Antibody variants against an Arm DNA-binding domain-containing protein

The target, an Arm DNA-binding domain-containing protein from Sphingobacteriaceae: MEQEKRSTFKLLFYLKKNEPKKNGNVPVMGRITIDGIPKSFSTKLDINPNNWDLKHGRVLGKSAQALGTNLKLDNIRVRINKIYDDMLKDEGFATAQKVKLSFLGVGVMDDAILKVFKEQNEDFEKMVTSRPVGR

The starting antibody Fv, with VH and VL each numbered sequentially: VH: EVQLVQSGAEVKKPGSSVKVSCKASGGTFSNSNISWVRQAPGQGLEWMGVIIVAYRITNYAQKFQGRVTITADESTSTAYMELSSLRSEDTAVYYCARGFYFVFPFRSWGQGTLVTVSS VL: NFMLTQPHSVSESPGKTVTISCTRSSGSIESNDVQWYQQRPGSAPTTVIYENDLRSSGVPDRFSGSIDSSSNSASLTISGLKTEDEADYYCQSSLIRTLALVFGGGTKLTVL

All structures here, and all effects on binding judged from them, are computed rather than measured.

Problem 1. VH P105, in CDR-H3, makes no consistent contact with the target. What does VH P105→L do to the starting design?

Solution. The edit is predicted to improve binding, and this variant becomes the working design. Leucine makes no consistent contact either, so contacts do not explain the gain. Replacing proline frees the backbone, which may let the loop settle more comfortably.

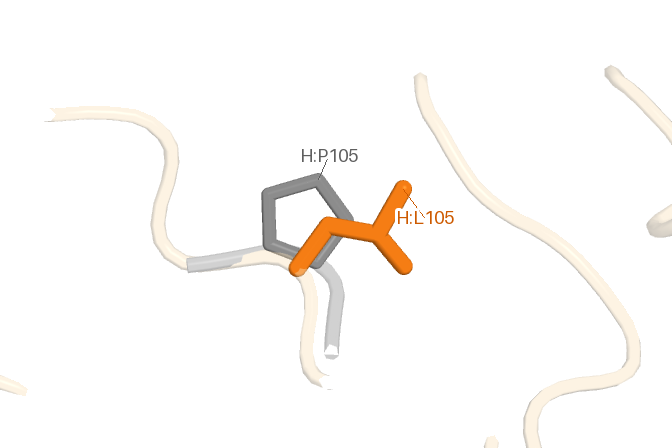
VH P105→L, with the old side chain gray and the new one orange; target residues, blue in these close-ups, are too distant to be drawn here. The close-ups each come from a single predicted structure, whose polar contacts are dashed; some don't hold up in repeat predictions, and the text doesn't count them.

Problem 2. Neither VH F106 in CDR-H3 nor VL A100 in CDR-L3 keeps hold of the target. How does a variant with VH F106→L and VL A100→L compare?

Solution. It is superior by the score, and both edits are carried forward. Neither leucine engages the target, but other contacts shift: VH R107 now rests against target E91 and VL Y50 against target K98, while VH Y101 loses its hydrogen bond to target D86. The benefit is probably indirect, through loop positioning, and cannot be assigned to either edit.

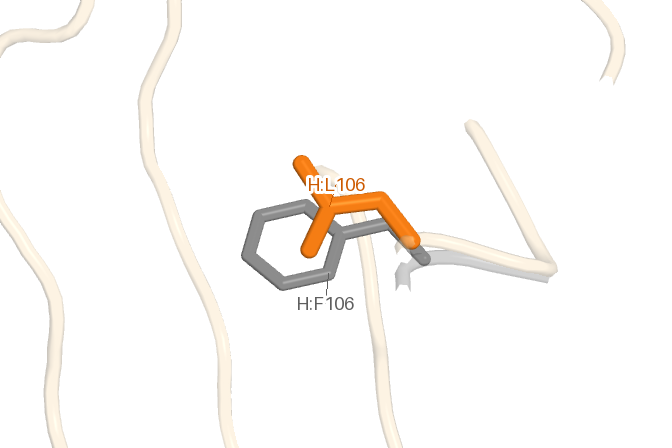
VH F106→L, with no target residue near enough to be drawn.

Problem 3. VH T28 in CDR-H1 forms hydrogen bonds with target D90, including through the backbone, and VH R98 in CDR-H3 forms salt bridges with target D90 and E91. What follows from VH T28→G with VH R98→I?

Solution. The pair is computed to be about neutral, and the working design stays as it is. Glycine only grazes target D90, and isoleucine finds no lasting partner. VH R107 also loses contact with target F93, and VL Y50 with target K98. The contacts do not explain why so much loss is tolerated, though exposed polar pairs often contribute little because water competes for them.

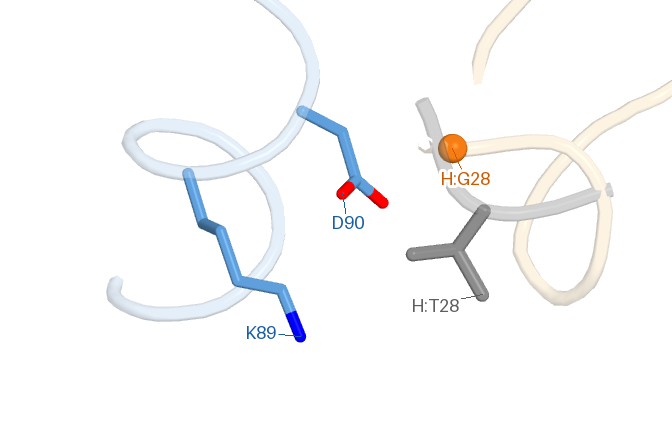
VH T28→G beside target K89 and D90.

Problem 4. VL D33 in CDR-L1 lies against target Q97 and hydrogen-bonds to it. What is the effect of VL D33→G?

Solution. This edit is predicted to impair binding greatly and is not kept. Glycine hardly reaches target Q97, and VL Y50 parts from target K98. A carboxylate is a good acceptor for a glutamine amide, so losing that pairing is the likely cost, perhaps along with added flexibility in the loop.

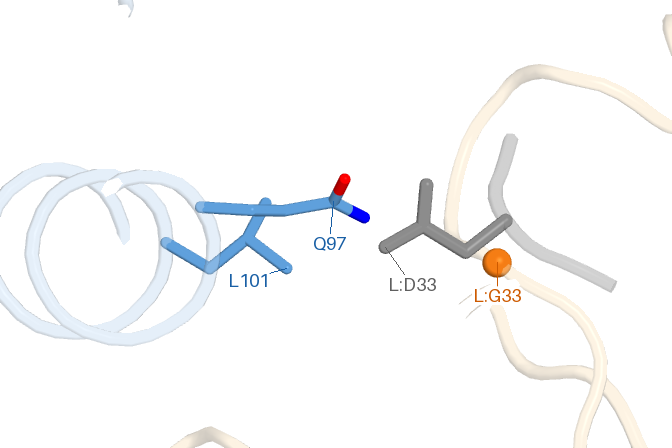
VL D33→G with target Q97 and L101.

Problem 5. In CDR-H3, VH Y101 touches target S102 and V106. VH R107 lies along target E91 and F93, forming a salt bridge with the glutamate while sitting near the like charge of target K98. How do VH Y101→L and VH R107→E fare together?

Solution. The variant is roughly level with the working design by the score, and neither edit is adopted. Leucine meets target I83 and S102, while the new glutamate gives up arginine's contacts for a salt bridge with target K98. With both an acid and a base nearby, this patch may accept either charge, although the two edits could also be offsetting each other.

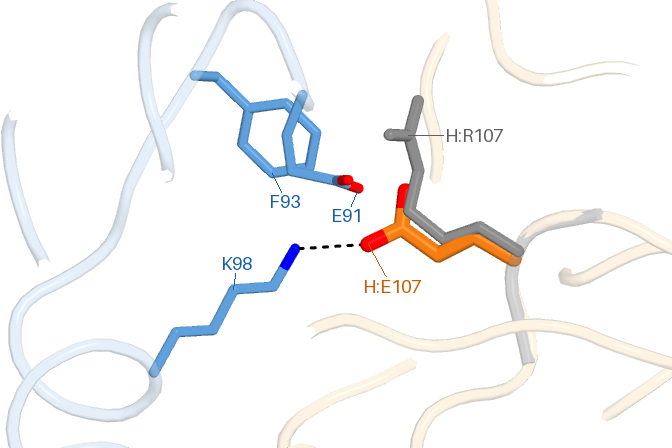
VH R107→E among target E91, F93 and K98.

Problem 6. VH T58 in CDR-H2 and VL L95 in CDR-L3 both lack a regular partner on the target. What comes of VH T58→A with VL L95→E?

Solution. Together they are computed to be favorable, and both enter the working design. The new residues also lack regular partners, so the contacts offer no explanation, and the share of each edit is unknown.

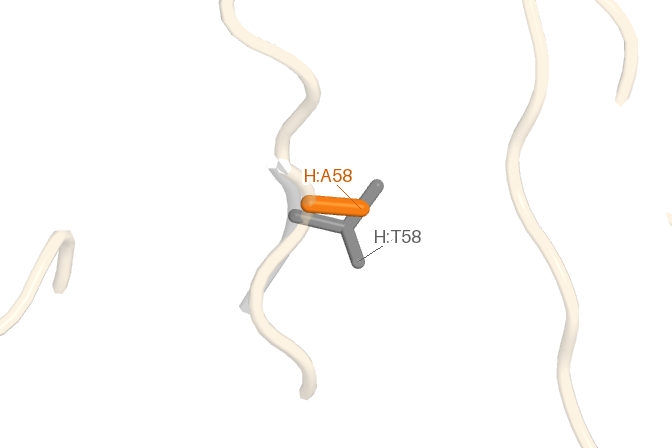
VH T58→A, with no target residue within drawing distance.

Problem 7. VH Y55 in CDR-H2 leans on target M109, and the framework residue VL Y50 touches target F93 and K98. What happens with VH Y55→R and VL Y50→F?

Solution. The variant is far inferior by the score and is set aside. Arginine trades target M109 for a salt bridge with target D110, and phenylalanine keeps target F93 but not K98. Elsewhere, VH F102 leaves target S102, and VL R97 moves away from target K44. The new charge pair may be poor compensation for an aromatic ring against methionine, but the missing hydroxyl at VL position 50 could matter as well.

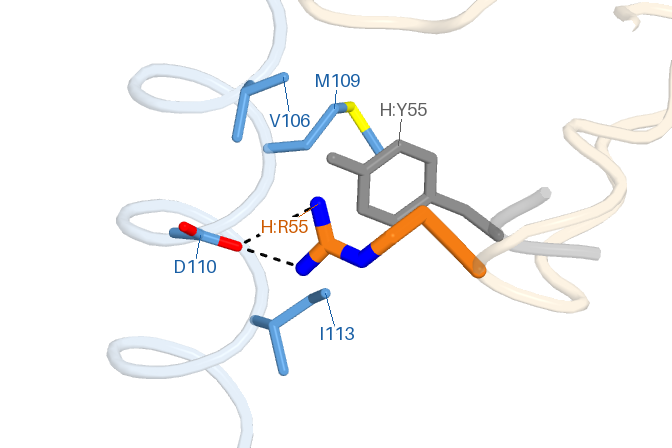
VH Y55→R with target V106, M109, D110 and I113.

Problem 8. VL S57 in CDR-L2 has no persistent contact with the target. Does VL S57→E change the prediction?

Solution. Predicted binding is essentially unchanged, and the working design retains serine. Glutamate gains no persistent contact, so its charge probably faces solvent.

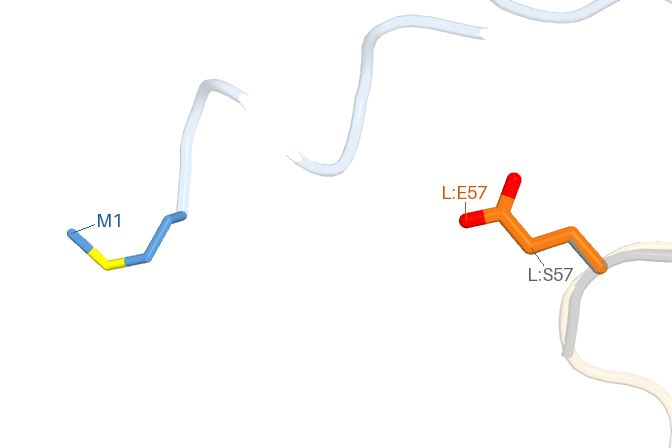
VL S57→E with target M1.

Problem 9. VH F102 in CDR-H3 spreads across target S102, G105, V106 and M109. VL R97 in CDR-L3 sits near target K44, another positive residue. What do VH F102→L and VL R97→P do?

Solution. They are computed to be unfavorable and are dropped. Leucine holds only target G105, while proline removes the like-charge pairing and just brushes target V108. A glycine leaves a shallow spot on a helix, which a flat ring likely covers better than leucine does. Proline may also strain CDR-L3, so the cause cannot be pinned on one edit.

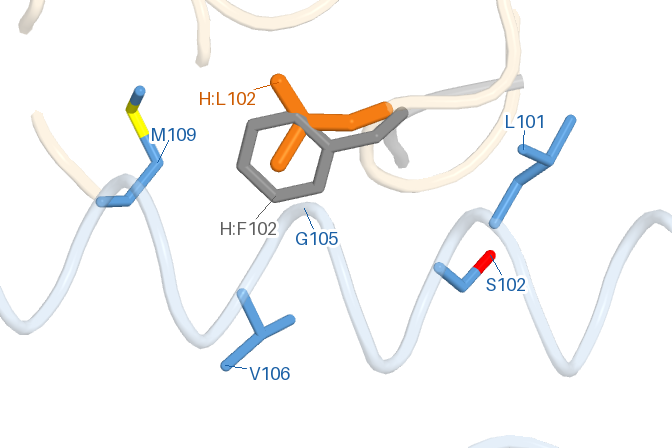
VH F102→L against target L101, S102, G105, V106 and M109.

Problem 10. In CDR-L2, VL E51 hydrogen-bonds to target T95 and fits against both T95 and Q97, whereas VL S57 has no settled contact. How does VL E51→G with VL S57→K compare?

Solution. The pair is predicted to impair binding severely, leaving the working design unchanged. Glycine keeps none of glutamate's contacts, and lysine forms a salt bridge with target E4. Losing the polar fit at target T95 and Q97 seems the likelier cause, since VL position 57 tolerates glutamate, but lysine there is not tested alone.

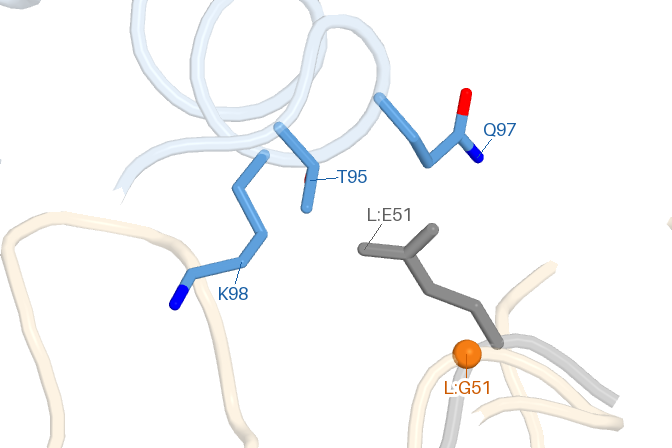
VL E51→G near target T95, Q97 and K98.

Problem 11. VH R107 has a salt bridge to target E91 and rests on both E91 and F93, while VL R97 remains near target K44. What results from VH R107→S with VL R97→P?

Solution. This variant is inferior by the score and is not taken up. Serine hydrogen-bonds to target E91 but misses F93, and proline has no stable contact. The shorter, uncharged side chain may be a cost. However, variant 5 loses the same arginine with little net effect, and variant 9 shares the proline, so VL R97→P is also a plausible cause.

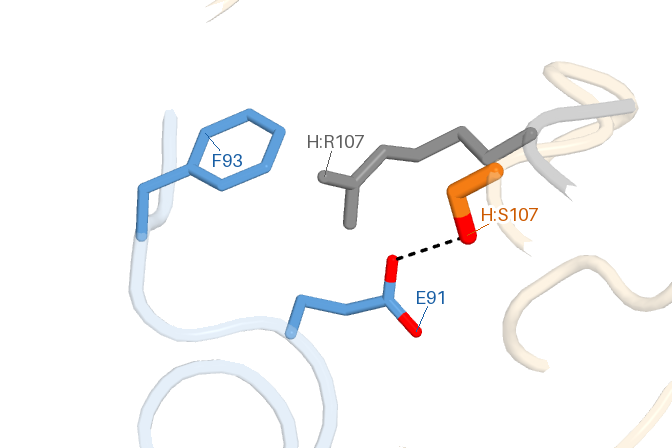
VH R107→S beside target E91 and F93.

Problem 12. In the working design, VH L105 only skims target K98, and VL E51 contacts target T95 and Q97, with a hydrogen bond to the threonine. What is the effect of VH L105→P with VL E51→Y?

Solution. The combination is computed to be strongly unfavorable, and neither edit is kept. Proline has no lasting contact, and tyrosine lies against target K98 instead of T95 and Q97. VH T28 loses its hydrogen bonds to target D90 and VH Y55 leaves target M109, while VH N31 gains a hydrogen bond to target D86 and VL L54 meets target F93. Such scattered changes suggest a shifted pose. Both edits may contribute, since one reverses variant 1 and the other removes a polar contact.

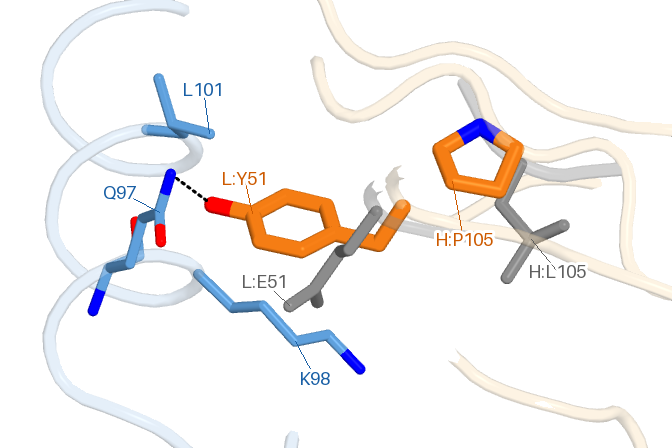
VL E51→Y and VH L105→P with target Q97, K98 and L101, the old binder superimposed on the new pose.

Problem 13. VL I96 in CDR-L3 nestles against target L101. How does VL I96→R fare?

Solution. The edit is predicted to impair binding, so isoleucine stays. Arginine still reaches target L101. Elsewhere, VH Y55 gains a hydrogen bond to target D110, VH F102 loses target S102, and VL R97 is no longer near target K44. A charged side chain is probably a poorer neighbor for leucine than a compact, nonpolar one.

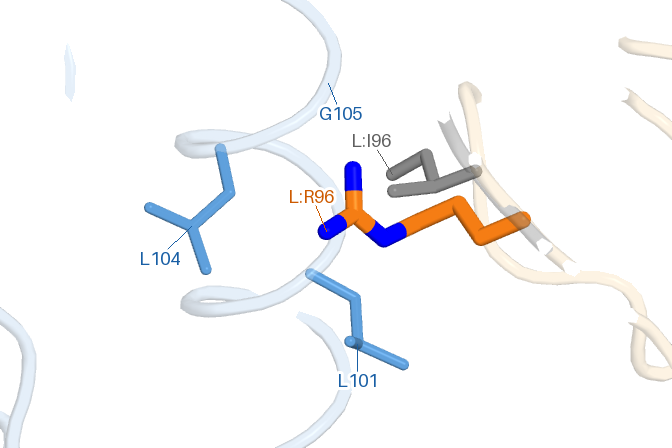
VL I96→R with target L101, L104 and G105.

Problem 14. VL Y50 sits against target F93 and K98. What does VL Y50→W do?

Solution. Tryptophan is inferior by the score and is not adopted. It touches target F93 and T95 but not K98, and VL E51 loses its close fit against target T95. The larger ring may be crowding its neighbor.

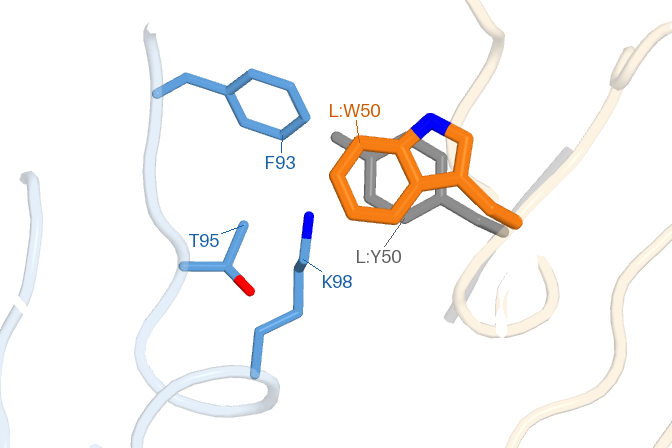
VL Y50→W with target F93, T95 and K98.

The best design overall is variant 6, which is far superior to the start by the score and has a confidently predicted interface. It carries VH T58→A, VH P105→L, VH F106→L, VL L95→E and VL A100→L.

Its sequence: VH: EVQLVQSGAEVKKPGSSVKVSCKASGGTFSNSNISWVRQAPGQGLEWMGVIIVAYRIANYAQKFQGRVTITADESTSTAYMELSSLRSEDTAVYYCARGFYFVFLLRSWGQGTLVTVSS VL: NFMLTQPHSVSESPGKTVTISCTRSSGSIESNDVQWYQQRPGSAPTTVIYENDLRSSGVPDRFSGSIDSSSNSASLTISGLKTEDEADYYCQSSEIRTLLLVFGGGTKLTVL

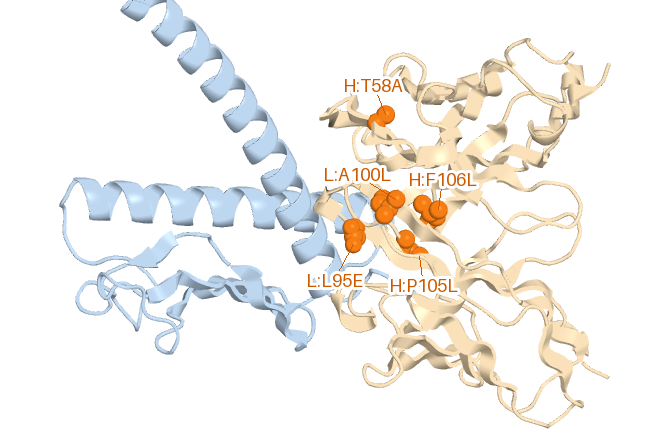
The whole final complex, with the target pale blue, the binder pale orange and the side chains that differ from the start as orange spheres.

Against this target, the predictions favor hydrogen-bonding partners for target T95 and Q97, supplied by the acidic VL D33 and VL E51. The evidence is cleanest for VL D33, which is changed alone. Beside them, VL position 50 is best served by tyrosine, which spans target F93 and K98.

Along the target helix from L101 to M109, the predictions favor nonpolar and aromatic side chains: VL I96 at target L101, VH F102 over target G105, and VH Y55, accompanied by VH I57, at target M109. Support for the two rings comes from paired edits. VH F100 covers target D86, M87, D90 and E91, and VH V103 meets target K98, but neither is varied. The polar contacts of VH T28, R98 and R107 around target D90 and E91 appear more negotiable.

The predictions also favor leucine over proline at VH position 105, and all the retained edits lie at positions with little direct contact, so residues supporting the loops deserve attention. They weigh against stripping the two VL acids, enlarging VL Y50, putting arginine beside target L101 and, less certainly, placing proline at VL position 97 or giving up an established contact for a new salt bridge at target D110 or E4.